# Designing a minibinder against the acetyltransferase YjcF

The target is the GNAT family acetyltransferase YjcF from Gammaproteobacteria.

Target sequence: MEISIGKSPELIEKAQAIRYQVFTVEQSIPNELDFDGLDIVAEHVLVKETNQAVATARLVINADGSSVMARVAVLEVYRGRGIAPLSLIS

Starting binder sequence: MKKKIYIFDIEIERRKKKKSIKKLVEAFIEAAASSDDFAELKEAYRKAPEKLGFVVIKIRPFYEQ

Every structure and every change in binding described here is a computed prediction, and none has been measured.

## The binder's strand and helices

Problem: Does mutating binder Phe8 to Glu make the predicted association with the target less stable?

Solution: Yes, the modelled association becomes less stable, and the starting design remains the parent sequence. Phe8, on the strand, only grazes target Met69, Ala70 and Arg71, yet the Glu variant cannot be placed confidently on the target. Such light contacts do not explain the loss.

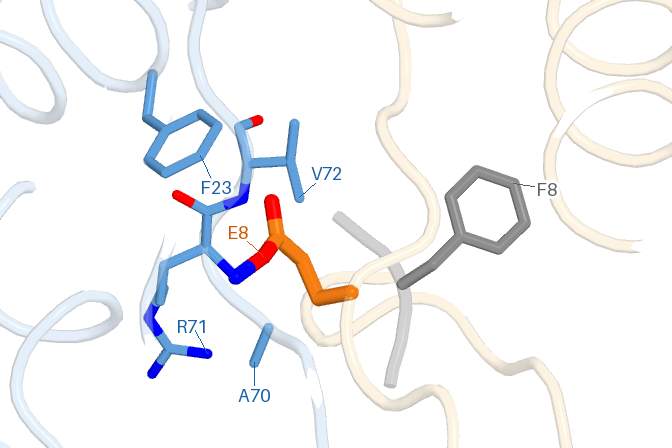
Binder Phe8 to Glu, with the old side chain gray, the new one orange, and target Phe23, Ala70, Arg71 and Val72 blue. Here and below, any dashes link polar atoms that lie close in one sampled model; the text goes by what most predictions agree on, which may be fewer bonds.

Problem: Is the variant with binder Ala33 to Leu and Tyr45 to Asn predicted to bind less well than the parent sequence?

Solution: Yes, less well, so both mutations are dropped. In the parent, first-helix Ala33 brushes target Val74, Tyr78 and Arg79, while second-helix Tyr45 rests on target Val72. The variant has no reliable binding position. Small, polar Asn may be a poor substitute for the ring, but neither mutation is isolated.

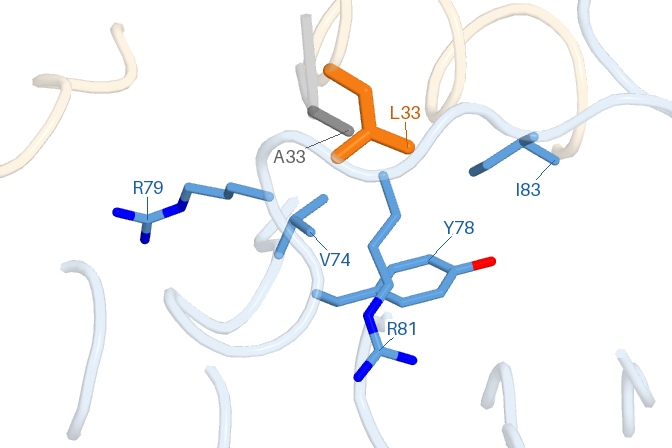
Binder Ala33 to Leu, with target Val74, Tyr78 and Arg79.

Problem: Is there any predicted binding penalty from binder Ile12 to Gln and Ile29 to Met?

Solution: Yes, a large one, and the parent sequence stays. Binder Ile12 makes a backbone hydrogen bond with target Ser67, and binder Ile29, on the first helix, lies against target Val47 and Ala55. The variant's placement is uncertain, and losing either branched, nonpolar side chain could be responsible.

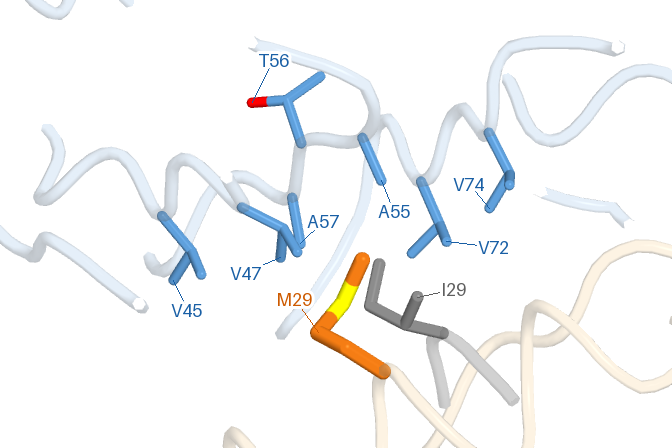
Binder Ile29 to Met, with target Val45, Val47, Ala55 and Ala57.

Problem: Do binder Lys22 to Phe and Ala33 to Tyr make the modelled association less stable?

Solution: Yes, predicted stability falls, and neither is kept. On the first helix, Phe22 retains the lysine's contact with target Ile3 and adds target Ile5. Tyr33 presses against target Val74, Tyr78 and Gly82, where alanine makes only light contact. The added packing leaves the loss unexplained.

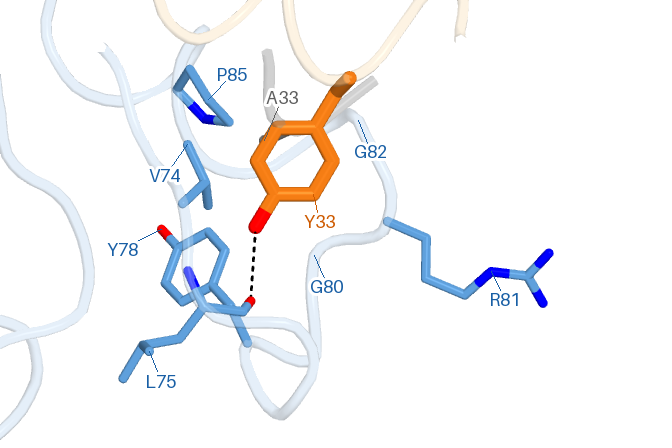
Binder Ala33 to Tyr, with target Val74, Tyr78 and Gly82.

## The opening loop, the strand and neighbouring sites

Problem: Is the variant with binder Ile7 to Met and Glu13 to Arg expected to bind less well than the parent sequence?

Solution: No, it is predicted to bind better, and both mutations are carried forward. In the opening loop, Met7 keeps the contacts with target Phe23 and Ile29 and also reaches target Arg71. On the strand, Glu13 has no steady partner, whereas Arg13 forms a salt bridge with target Asp64 and a hydrogen bond to its backbone. Binder Ile12 also settles against target Ser67. Longer reach and complementary charge may both help.

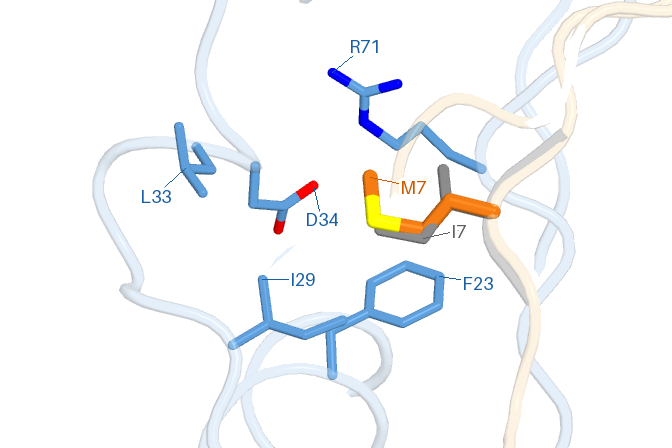
Binder Ile7 to Met, with target Phe23, Ile29 and Arg71.

Problem: Is there any computed binding penalty from binder Phe8 to Val and Ile10 to Phe?

Solution: Yes, a large penalty, so both are discarded. Strand position 8 still only skims the target, and Phe10 keeps both the backbone hydrogen bond and the packing with target Met69. New contacts even appear elsewhere, including binder Ser34 with target Pro85. The contacts do not account for the result, though moving a bulky ring along the strand might disturb the binder's own packing.

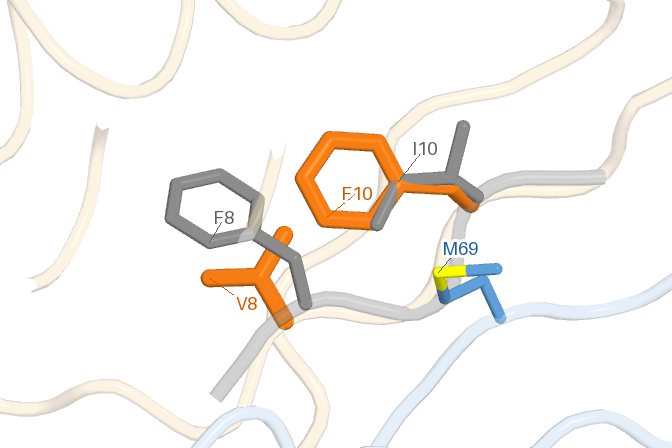
Binder Ile10 to Phe and Phe8 to Val, with target Met69.

Problem: Do binder Glu11 to Asp and Ala33 to Leu make the predicted association less stable?

Solution: No, modelled stability is about the same, and the parent sequence is retained. The shorter Asp11 loses a hydrogen bond to target Ser66 and most of its contact with target Val68. Leu33 keeps target Val74 and adds Arg79, but lacks alanine's backbone hydrogen bond with target Gly80. Gains and losses may cancel.

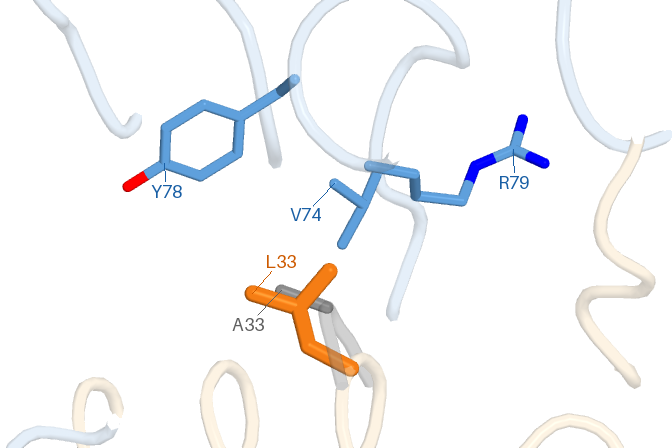
Binder Ala33 to Leu, with target Val74, Tyr78 and Arg79.

Problem: Is the variant with binder Lys3 to His, Ile10 to Val and Glu11 to Lys predicted to bind less well than the parent sequence?

Solution: No, it binds better in the model and becomes the parent sequence. Loop residue Lys3 has a backbone hydrogen bond to target Gln27 but puts positive charge near target Arg79. The largely neutral His3 instead lies against Arg79 and bonds to it through the backbone, plausibly relieving repulsion. Val10 keeps the backbone bond with target Met69 without the packing. Lys11 stays on target Val68 and trades a hydrogen bond to target Ser66 for packing. No single mutation can be credited.

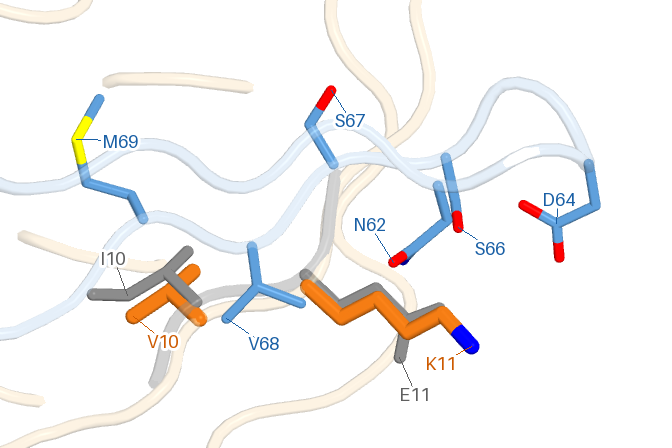
Binder Glu11 to Lys and Ile10 to Val, with target Ser66, Val68 and Met69.

## The helices and the closing loop

Problem: Is there any predicted binding penalty from binder Ala31 to Leu?

Solution: None; the prediction is a bonus, and Leu31 is kept. Ala31, on the first helix, has no steady target contact, whereas leucine reaches target Ile89. Binder Lys51 also gains a hydrogen bond to the backbone of target Ser90. The larger nonpolar side chain probably helps engage this end of the target.

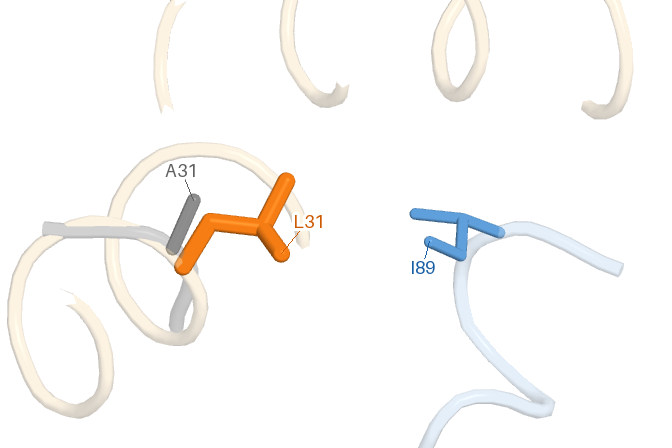
Binder Ala31 to Leu, with target Ile89.

Problem: Does binder Glu30 to Asp make the computed association less stable?

Solution: No, predicted stability is about the same, and Glu30 stays. This first-helix glutamate only brushes target Met1, and aspartate only brushes target Tyr78. Keeping the charge while exchanging faint contacts appears to matter little.

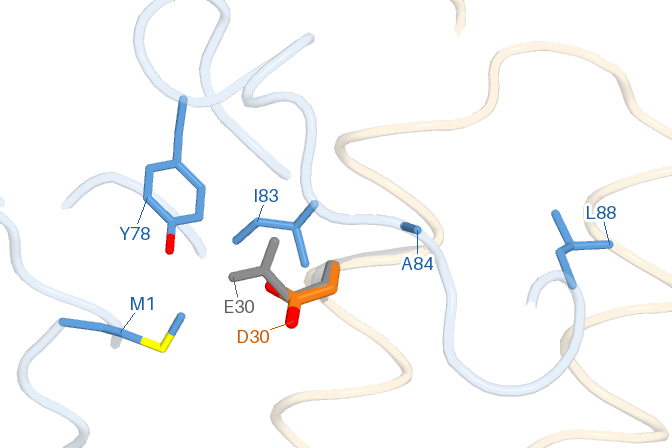
Binder Glu30 to Asp, with target Met1 and Tyr78.

Problem: Is the variant with binder Phe8 to Leu, Glu26 to Pro and Tyr45 to Phe expected to bind less well than the parent sequence?

Solution: Yes, less well, and all three are dropped. Leu8, like the phenylalanine, hardly meets the target, and Phe45 sits more firmly than tyrosine on target Val72. Pro26 gives up most of glutamate's contact with target Met1 and Ile3. Nearby contacts shift too, with binder Leu24 leaving target Met69. Proline may distort the first helix, although its effect is not isolated.

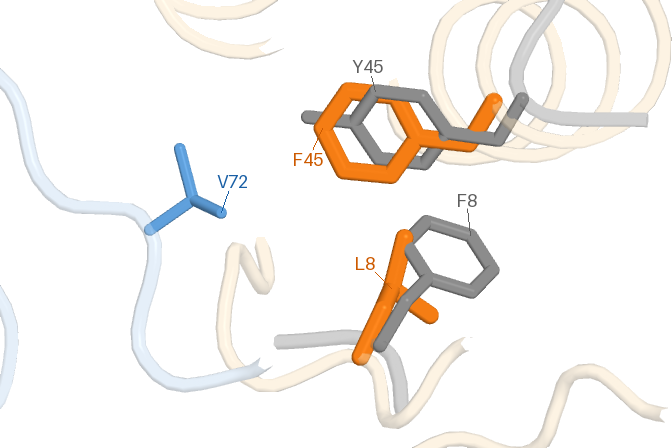
Binder Phe8 to Leu and Tyr45 to Phe, with target Val72.

Problem: Is there any modelled binding penalty from binder Phe62 to Leu and Tyr63 to Met?

Solution: None; they bring a predicted bonus and join the parent sequence. In the closing loop, Phe62 rests on target Leu33 while Tyr63 has no steady partner. After mutation, Met63 takes over that contact and Leu62 only grazes target Leu33 and Arg71. Binder Met7 also regains contact with target Ile29. The more flexible pair may fit this nonpolar patch better than two rings.

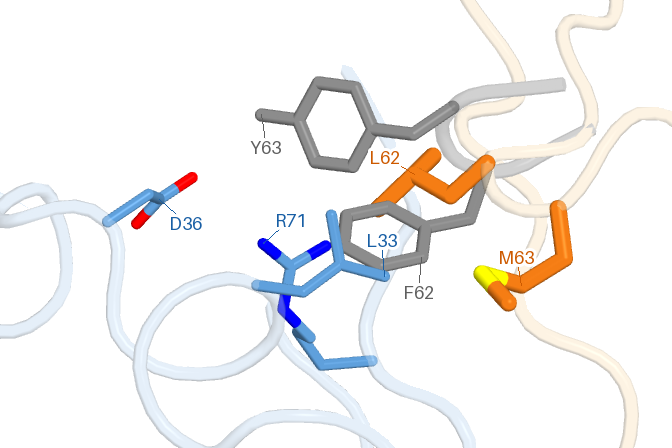
Binder Phe62 to Leu and Tyr63 to Met, with target Leu33, Asp36 and Arg71.

## Loop, strand and helix contacts

Problem: Do binder Ile5 to Asn and Glu30 to Asp make the predicted association less stable?

Solution: Yes, it becomes less stable in the model, and neither is kept. Binder Ile5, in the opening loop, lies against target Val22, Phe23 and Arg79. Asn5 keeps Val22 and the backbone bond to target Gln27, and adds a hydrogen bond to the backbone of target Val74, but loses Phe23 and Arg79. Asp30 loses the hydrogen bond that Glu30 makes to target Tyr78 in this parent. Either loss could matter.

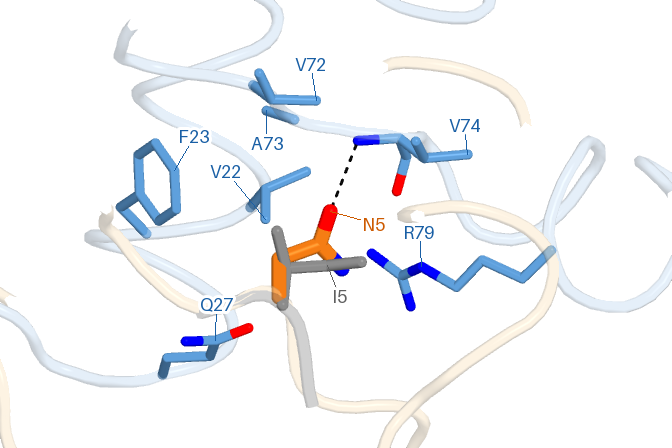
Binder Ile5 to Asn, with target Val22, Phe23, Val74 and Arg79.

Problem: Is the variant with binder Ile5 to Asn and Glu26 to Leu predicted to bind less well than the parent sequence?

Solution: Yes, less well, so the parent stands. Leu26 preserves glutamate's contacts with target Met1 and Ile3, while Asn5 again exchanges target Phe23 and Arg79 for a bond to target Val74. Together, the two Asn5 variants suggest that this polar bond does not repay the lost packing.

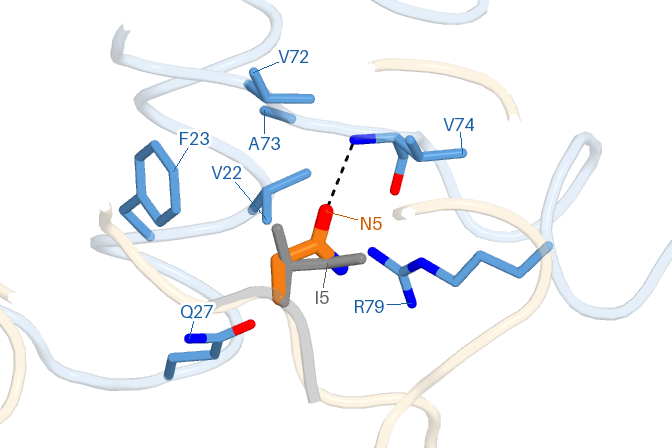
Binder Ile5 to Asn, with target Phe23, Gln27, Val74 and Arg79.

Problem: Is there any predicted binding penalty from binder Ile12 to Ser?

Solution: Yes, a large one, and Ile12 is retained. Isoleucine both touches target Ser67 and pairs with its backbone, while the serine variant finds no dependable position on the target. Serine has the same backbone groups, so the nonpolar, strand-favoring side chain probably holds the pairing in place. That also fits the earlier Gln12 variant.

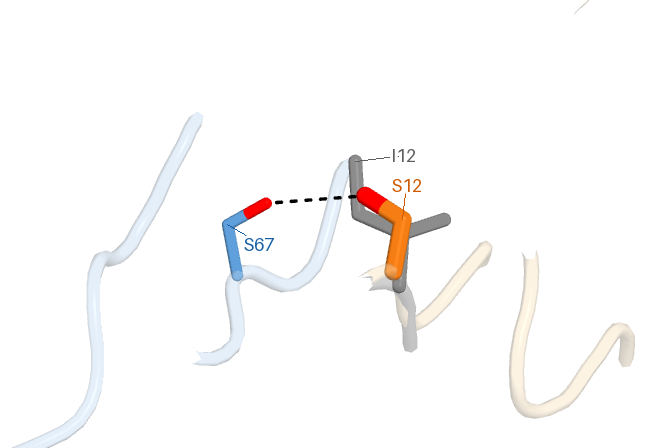
Binder Ile12 to Ser, with target Ser67.

Problem: Do binder Met1 to Leu and Lys51 to Ala make the modelled association less stable?

Solution: Yes, predicted stability drops, and both are discarded. At the binder's tip, Met1 rests on target Gln27, whereas Leu1 merely skims target Glu76. Lys51, on the second helix, lies along target Leu88 and hydrogen-bonds to the backbones of target Leu88, Ile89 and Ser90. Ala51 only touches Ile89. Losing those bonds is a plausible cause, though the two mutations are not separated.

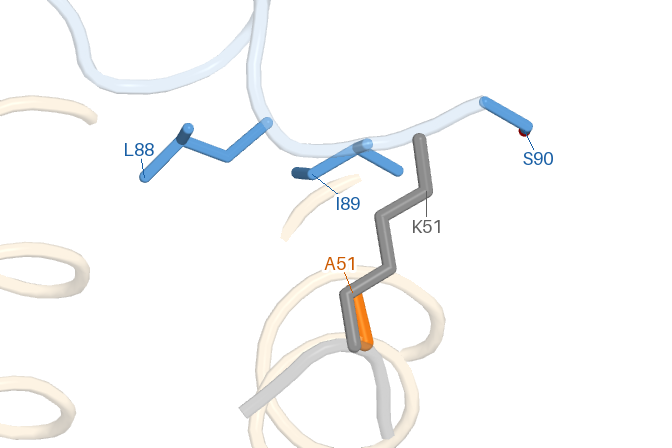
Binder Lys51 to Ala, with target Leu88, Ile89 and Ser90.

Problem: Is the binder Ala27 to Asp variant expected to bind less well than the parent sequence?

Solution: Yes, predicted binding is far weaker, and Ala27 stays. Neither residue has a steady target contact from this first-helix site. Elsewhere, binder Ile5 loses its packing with target Val22, Phe23 and Arg79, while binder Phe8 gains target Val72. The effect seems indirect, perhaps because the new charge disturbs the binder's fold.

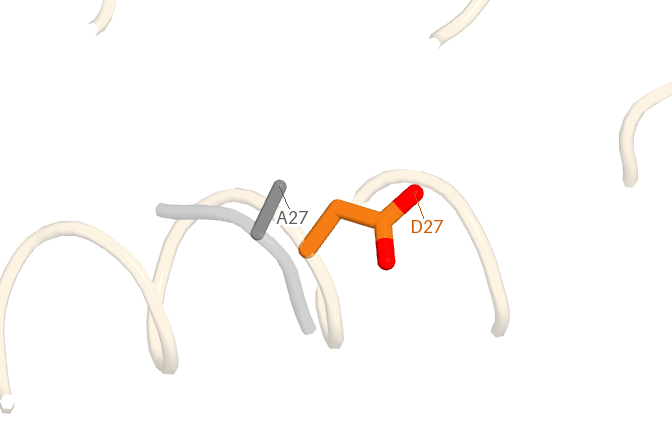
Binder Ala27 to Asp, with no target residue near enough to draw.

## What the target wants from a binder

The best design overall carries Lys3 to His, Ile7 to Met, Ile10 to Val, Glu11 to Lys, Glu13 to Arg, Ala31 to Leu, Phe62 to Leu and Tyr63 to Met. It is predicted to bind far better than the start, with a confidently modelled interface.

Final binder sequence: MKHKIYMFDVKIRRRKKKKSIKKLVEAFIELAASSDDFAELKEAYRKAPEKLGFVVIKIRPLMEQ

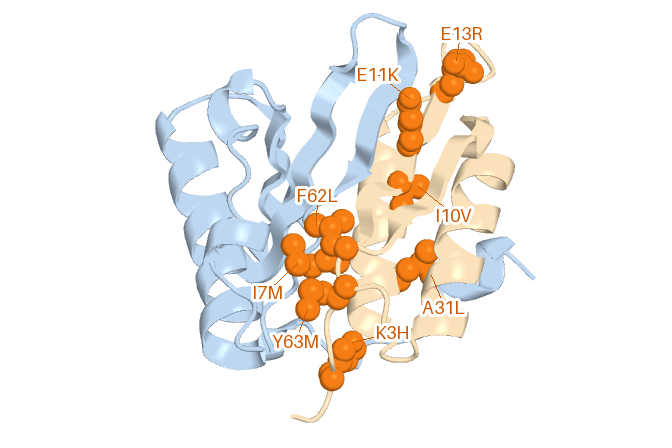
The final complex, with the target pale blue, the binder pale orange and side chains that differ from the start as orange spheres.

The predictions favor a binder strand whose Val10 and Ile12 pair with the backbone of target Met69 and Ser67, with a branched, nonpolar side chain at position 12. Beside them, acidic binder Asp9 meets target Arg71. In the loops, they favor nonpolar Ile5, Met7 and Met63 over target Val22, Phe23, Ile29 and Leu33, and largely neutral His3 beside target Arg79, although these preferences rest on combined mutations.

On the binder's first helix, nonpolar Ile21, Leu24, Val25, Phe28 and Ile29 cover target Val45, Val47, Leu59 and Met69. Binder Lys51 supplies a long hydrogen-bond donor for the target's last residues. Leucine is favored over alanine at binder position 31, though neither it nor Arg13 keeps a steady target contact in the final model.

The predictions argue against polar residues at binder positions 5 and 12, and against acidic ones at 8 and 27. Less certainly, they disfavor a ring at 10, proline at 26 and alanine at 51. Added contact alone does not ensure better predicted binding, and a residue with no steady target contact can still matter greatly.